# An antibody Fv against a cyanobacterial transcriptional regulator

We began with an antibody Fv lying across a largely helical face of a transcriptional regulator from Cyanophyceae, possibly just one domain of that protein. Every structure and outcome you will meet here was computed, so take them as plausible predictions that no experiment has checked.

The target was: MNNSNAYIELLKSFPPRPITVESELIATQETSDSLLDKGELTPDECDYLNLLGMLVYEYEQTLEPIPDIYGVELLNALI

The starting design was: VH: EVQLVESGGGLVQPGGSLRLSCAASGFTLSRYDMSWVRQAPGKGLEWVSVIYYTGRTRYADSVKGRFTISRHNSKNTLYLQMNSLRAEDTAVYYCARLHHDRDVWGQGTTVTVSS VL: DIVMTQSPSFLSASVGDRVTITCRASQGIFSPFLAWYQQKPGKAPKLLIYAASSLQSGVPSRFSGSGSGTEFTLTISSLQPEDFATYYCQQHQVFRPVTFGQGTKLEIK

Backbone model:
Amino acid sequence: MNNSNAYIELLKSFPPRPITVESELIATQETSDSLLDKGELTPDECDYLNLLGMLVYEYEQTLEPIPDIYGVELLNALI
Amino acid sequence: EVQLVESGGGLVQPGGSLRLSCAASGFTLSRYDMSWVRQAPGKGLEWVSVIYYTGRTRYADSVKGRFTISRHNSKNTLYLQMNSLRAEDTAVYYCARLHHDRDVWGQGTTVTVSS
Amino acid sequence: DIVMTQSPSFLSASVGDRVTITCRASQGIFSPFLAWYQQKPGKAPKLLIYAASSLQSGVPSRFSGSGSGTEFTLTISSLQPEDFATYYCQQHQVFRPVTFGQGTKLEIK
Repeated sequence: MNNSNAYIELLKSFPPRPITVESELIATQETSDSLLDKGELTPDECDYLNLLGMLVYEYEQTLEPIPDIYGVELLNALI
Repeated sequence: EVQLVESGGGLVQPGGSLRLSCAASGFTLSRYDMSWVRQAPGKGLEWVSVIYYTGRTRYADSVKGRFTISRHNSKNTLYLQMNSLRAEDTAVYYCARLHHDRDVWGQGTTVTVSS
Repeated sequence: DIVMTQSPSFLSASVGDRVTITCRASQGIFSPFLAWYQQKPGKAPKLLIYAASSLQSGVPSRFSGSGSGTEFTLTISSLQPEDFATYYCQQHQVFRPVTFGQGTKLEIK
């Protein structure tokens, strides 16, 4: 487990939390984008990004795919 | 059914430009991260670019500054604008949804950069 | 970038053999983001294993994946004629550029 002061400062700057609503997703993505935009990443920054990525992944597992043409075919079957 | 169909490949001279298209059907393209992956003749797979569902983009170092990924949501189509083409860009270009167990690939479109 | 190194790069085997291909990552990979692909000449890659060890729908049960962290394996328990192909490991960690291993070509002996 990495407990360096630099890693702890990352955690304090944007505390990672389970994502339950879209606004939390957007905030997590914005933090990740800011880190990626600075260029070269330290090992602590890579670990922190990977943690944020896992949170986004877990949230995305709760999203259902939108039925594209399936609903139109069902509607046609009812008439 | 879920499907990706690439088009726009062809023969182009070095320094030229080409725009690839990828039509998606059976799913809403803007709900997923969408990638371009290429394969040079006799070589392995090389990731080229992604557009995240948020609209942010990322590029491989080998194409950064020359290629632009984009999408048109109402047409459900992904694009790759390729500028300043080089011989080493010669490859089959795949459009892909790299999404866990819901992975989708097109059949590819061939780009040949030759004098 | 996370470098993915496969071994072996080339493998000759007979029908019925047990085959193991190893993929090593230059940094630790969370298992949900590790995948294995099969590719036959002239065809798009086909997903075999997702999340390091989960079998994709429609893939025969002779394929299996294992590993975590920096070392992952793909195993074919009893090689069939249709399994002669090139195999790639792939990481797709969120927010990181996607990378593939260099490939392992599996040929009939």

I will write H: for the heavy chain and L: for the light chain, each numbered sequentially, and leave target residues without a prefix.

The light chain supplied most of the nonpolar contact. L:F30 rested on N50 and M54, L:P32 on Y57, and L:F33 on M54 and Y57. L:F95 nestled among Q29, S32, L36, L52, G53 and V56, while L:V94 covered G53 and L:Q93 made a hydrogen bond to N50.

The heavy chain brought charge, with H:R56 pairing with D33 and H:R58 with D37. Elsewhere, H:Y53 leaned on L25, H:R31 on I66 and H:H100 on Y57. Each step made a substitution in the running best, which at first was this design.

## 1. L:F30H in CDR-L1

With L:F30H, the binder's predicted hold on the target was about the same. The phenylalanine had touched N50 and M54, and histidine kept only M54. A smaller, more polar ring apparently served well enough here, but it brought no clear gain, so we kept the starting design.

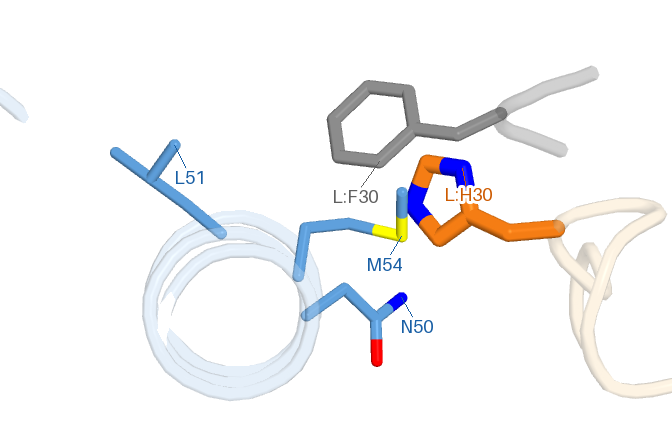
L:F30H beside target N50, L51 and M54, with the old side chain gray, the new one orange and the target's residues blue, as in all the close-ups. These views use one predicted model apiece and draw its polar contacts as dashes; only those that persist from model to model count as bonds in the text.

## 2. H:T28K in CDR-H1

Relative to the running best, H:T28K was predicted to bind about equally well. Threonine had only grazed D68. You might expect lysine to pair with that aspartate, but it found no lasting partner. H:V2 came against D68, H:Y53 left L25, and the substitution was set aside.

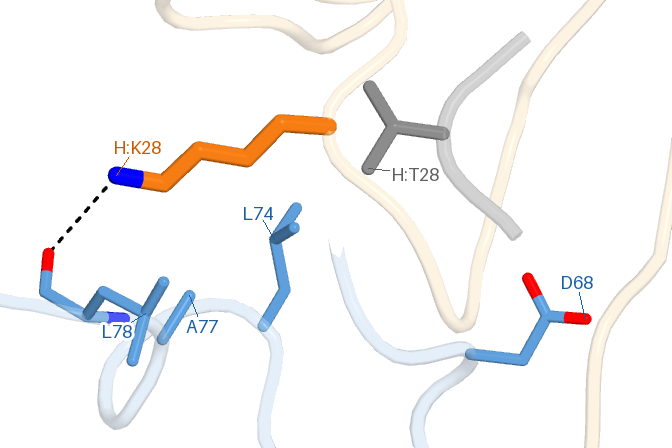
H:T28K with target D68, L74, A77 and L78.

## 3. L:Q93N in CDR-L3

Against the running best, L:Q93N likely tied on predicted binding. Asparagine carries the same amide as glutamine on a shorter arm, and it still made the hydrogen bond to N50, which probably explains the tie. L:F33 also reached G53. We stayed with glutamine.

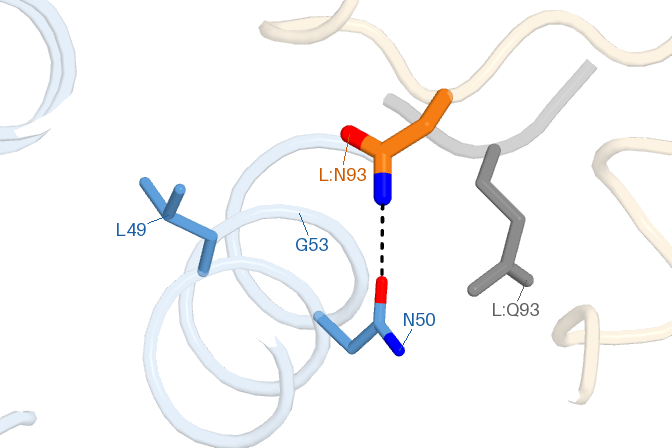
L:Q93N with target L49, N50 and G53.

## 4. L:P32K in CDR-L1

Following L:P32K, predicted binding was enhanced. Proline had touched only Y57, whereas lysine lay along both M54 and Y57. Remember that much of a lysine is hydrocarbon, which suits such a surface.

Further away, H:Y53 met E60, H:H99 made a hydrogen bond to E64 and L:R96 reached L49, while H:R31 came off I66. The benefit may therefore have come from a wider settling of the interface. This became the running best.

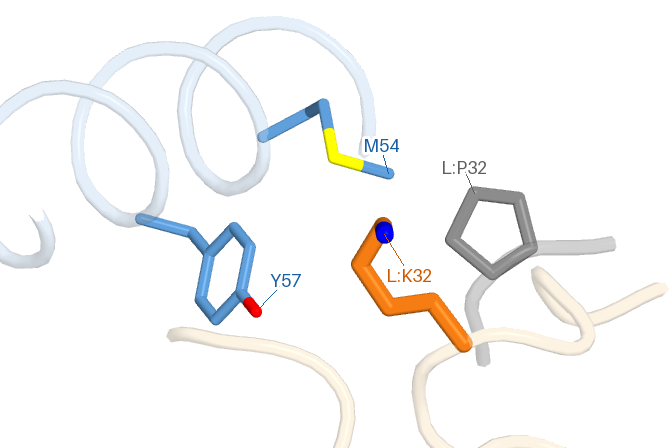
L:P32K with target M54 and Y57.

## 5. L:Q93F in CDR-L3

Basically, L:Q93F pushed predicted binding downward. The ring lay against L49 and G53, but it could not replace the amide's hydrogen bond to N50. The binder shifted on the target, and L:R96 lost its grip on both L49 and N50. New contacts, including a hydrogen bond from H:H100 to E60, apparently did not compensate, so glutamine stayed.

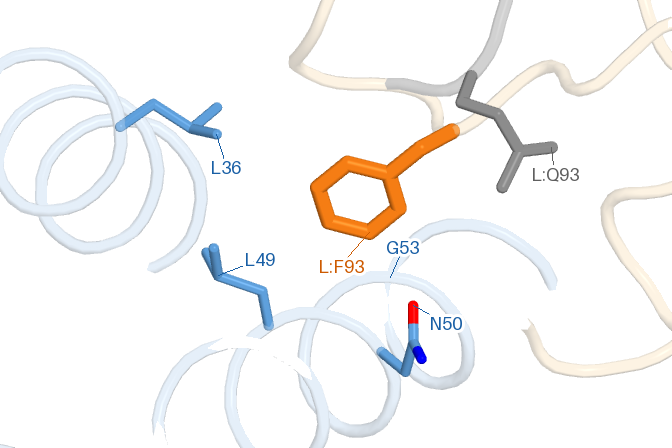
L:Q93F with target L36, L49, N50 and G53.

## 6. H:Y53R in CDR-H2

When H:Y53R was introduced into the running best, modelled binding improved. Tyrosine had rested against L25 and E60, and arginine instead formed salt bridges with E22 and E60. A long, positive side chain seems a natural match for these glutamates. Next door, H:T54 settled onto Q29.

The gain came despite the loss of contacts from H:H99 to E64, L:F95 to G53 and L:R96 to L49. We carried H:Y53R forward with L:P32K.

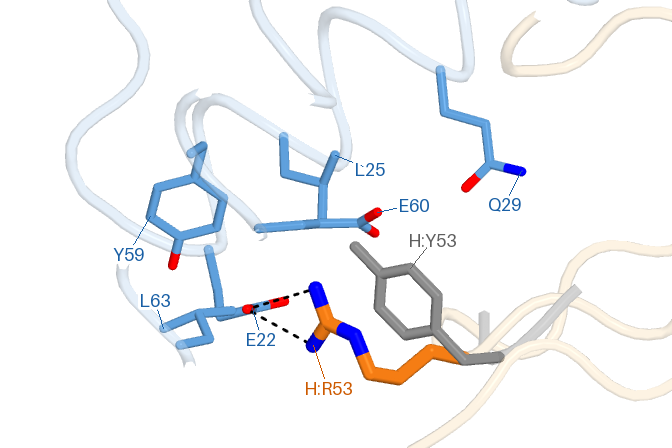
H:Y53R with target E22, L25, Q29, Y59, E60 and L63.

## 7. L:Q93F in CDR-L3, with H:R53 present

With L:Q93F in this newer background, the binder's predicted hold loosened sharply. The ring now touched L49 and N50, again without the hydrogen bond, and again the binder moved. This time H:T54 and H:R56 both came away from Q29, although H:R56 gained a salt bridge to D37. I would infer that a small amide fits here, while a bulky ring unsettles even the other chain. The running best stood.

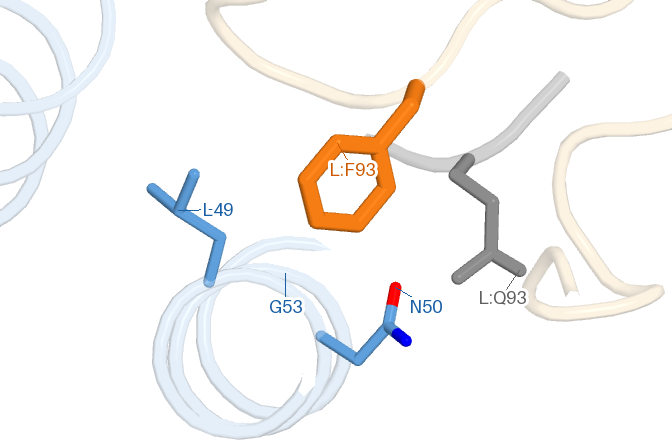
L:Q93F with target L49, N50 and G53.

## 8. H:R31S in CDR-H1

Relative to the running best, H:R31S was predicted to bind better. The arginine had only been brushing I66 and D68, and serine made no persistent contact, so the position's own contacts do not explain the result.

Elsewhere, H:R97 formed a salt bridge with D68, H:V2 came against the same residue and L:R96 returned to L49. Perhaps removing a long, underused side chain let other residues approach this loop of the target. H:R31S joined L:P32K and H:Y53R in the running best.

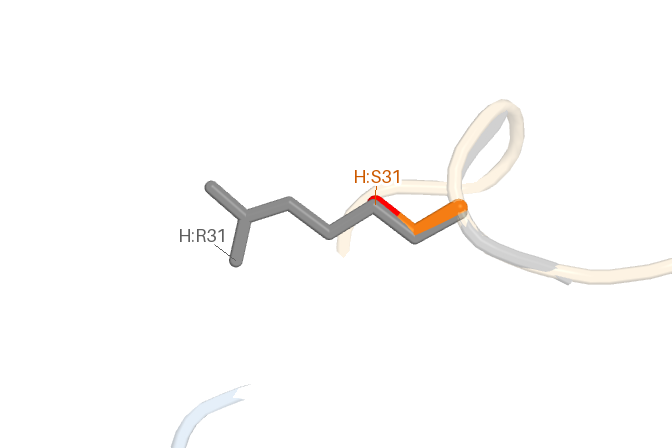
H:R31S, shown with the old binder laid onto the new pose and no target residue close enough to be drawn.

## 9. L:F95H in CDR-L3

Against the running best, L:F95H likely lost heavily on predicted binding. Phenylalanine had sat against Q29, S32 and V56, and histidine kept Q29 and S32 but let go of V56. H:Y52 also left Q29, and H:T54 lost its hydrogen bond there. Notice that the same swap was tolerated at L:F30. This site seems to need the larger, nonpolar ring, and we kept it.

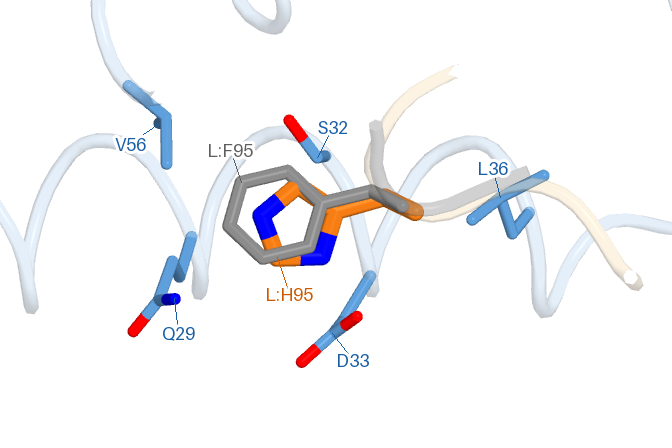
L:F95H with target Q29, S32, D33, L36 and V56.

## 10. L:R96Y in CDR-L3

Following L:R96Y, predicted binding was reduced. Arginine had been doing double duty, lying against L49 while making a hydrogen bond to N50. Tyrosine kept L49 and added L41, but gave up the hydrogen bond, and H:Y52 slipped off Q29. The extra nonpolar contact apparently could not cover those losses, so arginine remained.

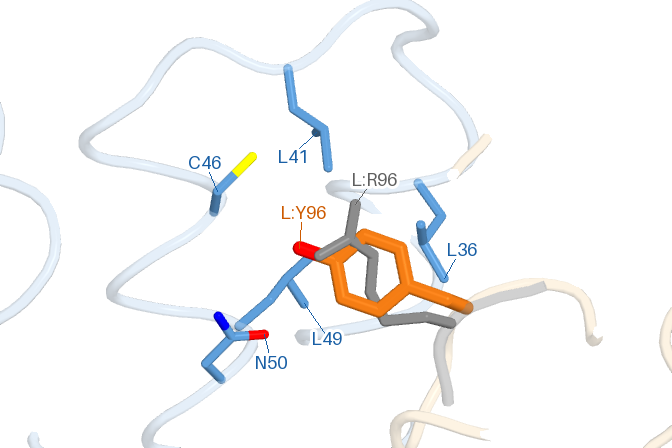
L:R96Y with target L36, L41, C46, L49 and N50.

## 11. H:T54M in CDR-H2

Basically, H:T54M sent predicted binding steeply downward. Threonine had fitted against Q29 and made a hydrogen bond to it. Methionine, which has no hydroxyl, reached over to E22, L25 and I26 instead. Meanwhile H:Y52 left Q29 and H:R56 lost its packing against E30. The short polar residue probably helped seat this whole loop, and it was retained.

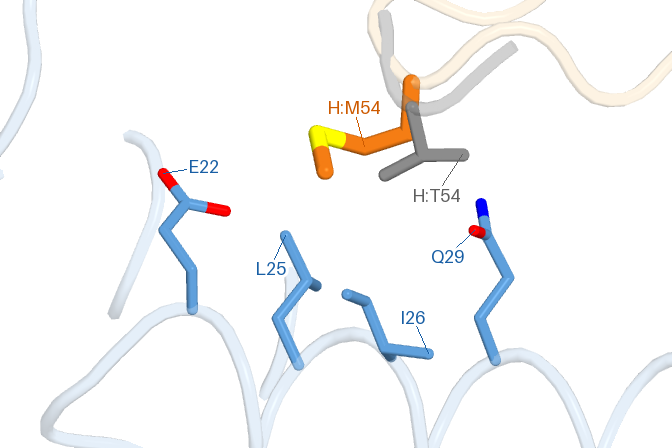
H:T54M with target E22, L25, I26 and Q29.

## 12. L:F95S in CDR-L3

When L:F95S was introduced into the running best, modelled binding was greatly weakened. In place of the ring's contacts with Q29, S32 and V56, serine merely skimmed S32 and L36. H:Y52 and H:T54 also stopped pressing on Q29. As with histidine, the likely problem was too little nonpolar bulk between the target's helices. Phenylalanine stayed.

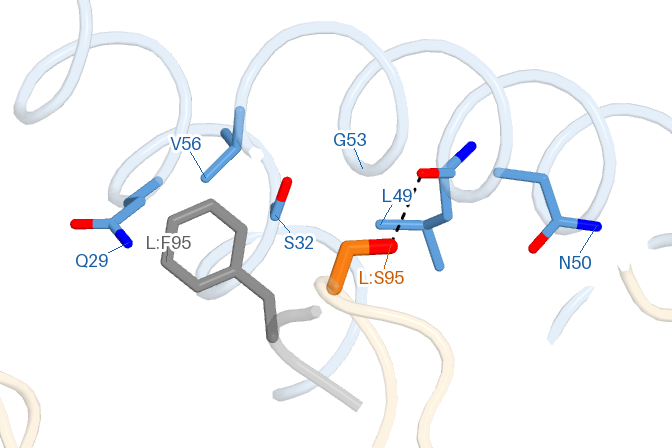
L:F95S with target Q29, S32, L49, N50, G53 and V56.

## 13. L:F33R in CDR-L1

With L:F33R, the binder's predicted hold slackened a great deal. Phenylalanine had covered M54 and Y57. Arginine kept Y57 and gained a salt bridge to E60, but abandoned M54, and H:R53 lost its own bridge to E60. So the new charge may simply have taken over a partner already in use, at the price of good nonpolar contact. We did not adopt it.

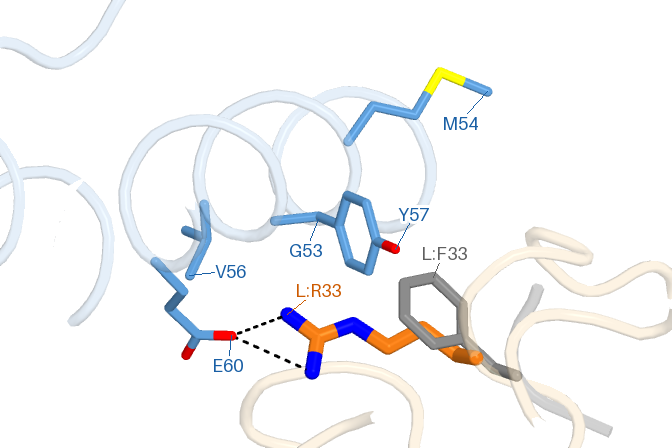
L:F33R with target G53, M54, V56, Y57 and E60.

## 14. H:T54R in CDR-H2

Relative to the running best, H:T54R was predicted to bind worse. Arginine stayed against Q29 and formed a salt bridge with D33, but threonine's hydrogen bond was gone. H:Y52 left Q29, and H:R53 lost E22. Both long replacements at this position had thus sacrificed the same hydrogen bond and disturbed their neighbors, which suggests that a compact hydroxyl suits it. Threonine was kept.

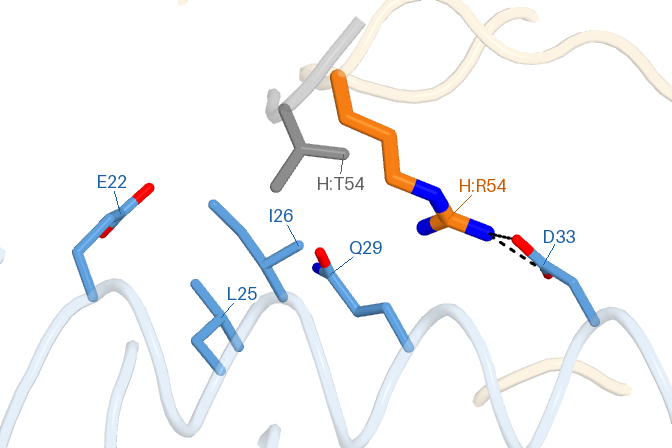
H:T54R with target E22, L25, I26, Q29 and D33.

## 15. L:R96N in CDR-L3

Against the running best, L:R96N likely lost by a wide margin on predicted binding. Asparagine preserved the hydrogen bond to N50 but no longer touched L49. The heavy chain also gave ground, including the salt bridge from H:R58 to D37. Put this beside the tyrosine result, and arginine seems valuable because it offers both a hydrocarbon stem and a polar tip. It stayed in place.

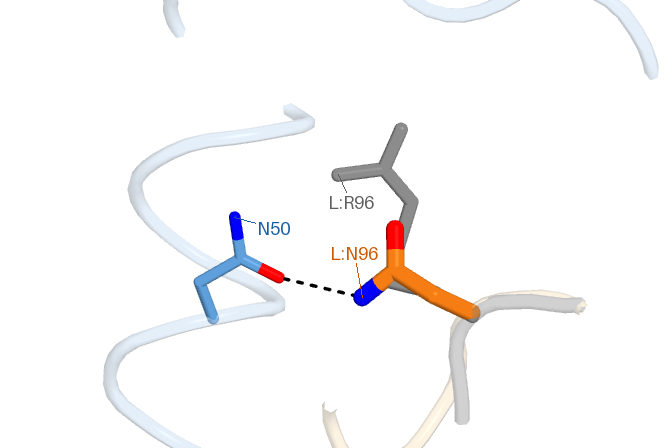
L:R96N with target N50, shown with the old binder laid onto the new pose.

## 16. H:R58S in CDR-H2

Following H:R58S, predicted binding was greatly reduced. Arginine had formed salt bridges with D33 and D37 while lying against L36. The serine variant could not be placed reliably on the target, so I cannot describe its contacts. Presumably a short, neutral side chain could not stand in for that charged anchor, and the running best was unchanged.

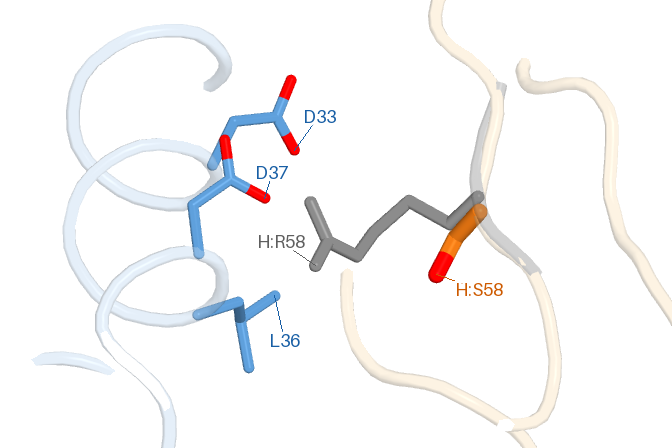
H:R58S with target D33, L36 and D37, shown with the variant laid onto the earlier design's pose.

## 17. H:R56K in CDR-H2

Basically, H:R56K nudged no charge out of the design, yet it pushed predicted binding downward. Arginine had lain against Q29 and E30 and formed salt bridges with E30 and D33. Lysine kept Q29 and D33 but lost E30, and L:R96 lost its hydrogen bond to N50. Arginine's broad guanidinium group probably spans neighboring acids better than lysine's compact tip, so we kept it.

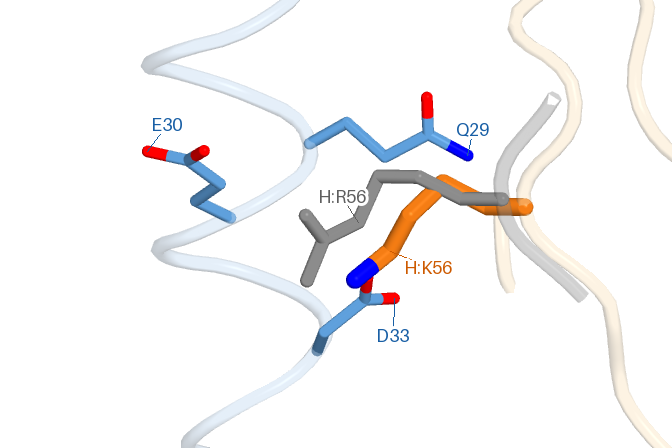
H:R56K with target Q29, E30 and D33.

## The final design and what this target wants

The best design overall carried H:R31S + H:Y53R + L:P32K. It was predicted to bind far better than the starting design, with moderate confidence in the modelled interface.

Its sequence was: VH: EVQLVESGGGLVQPGGSLRLSCAASGFTLSSYDMSWVRQAPGKGLEWVSVIYRTGRTRYADSVKGRFTISRHNSKNTLYLQMNSLRAEDTAVYYCARLHHDRDVWGQGTTVTVSS VL: DIVMTQSPSFLSASVGDRVTITCRASQGIFSKFLAWYQQKPGKAPKLLIYAASSLQSGVPSRFSGSGSGTEFTLTISSLQPEDFATYYCQQHQVFRPVTFGQGTKLEIK

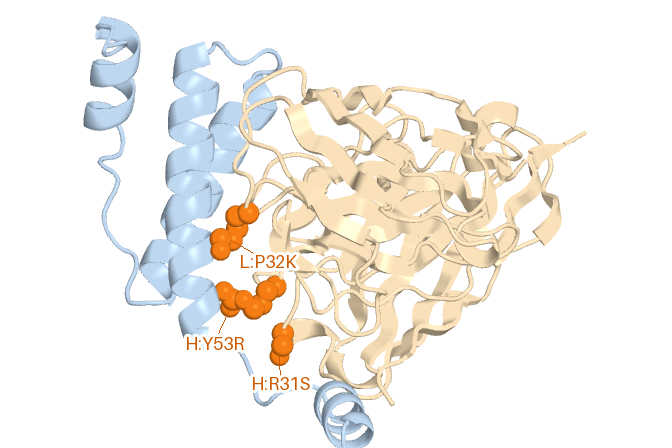
The whole final complex, with the target pale blue, the binder pale orange and the side chains that differ from the start as orange spheres.

So what should you take away? First, the predictions favor arginines facing the target's acidic residues: H:R53 at E22 and E60, H:R56 at E30 and D33, and H:R58 at D33 and D37. Between them, they favor a small hydrogen-bonding H:T54 at Q29. H:R97 and H:R102 also paired with the acidic loop holding E64 and D68, though neither was varied.

Second, they favor nonpolar rings at L:F95, against Q29, S32 and V56, and at L:F33, over M54 and Y57, with L:K32 alongside. Around N50, they favor an amide at L:93, either glutamine or asparagine, and L:R96, which also reaches L49. The edge was more forgiving at L:30 and H:28, and a small serine was preferred at H:31.

Finally, the predictions argue against shrinking the anchors, putting a bulky ring at L:93, or lengthening H:54. They also argue against adding positive charge just because the target is acidic. Favor it where it reaches an available partner without costing a hydrogen bond or nonpolar contact already in place.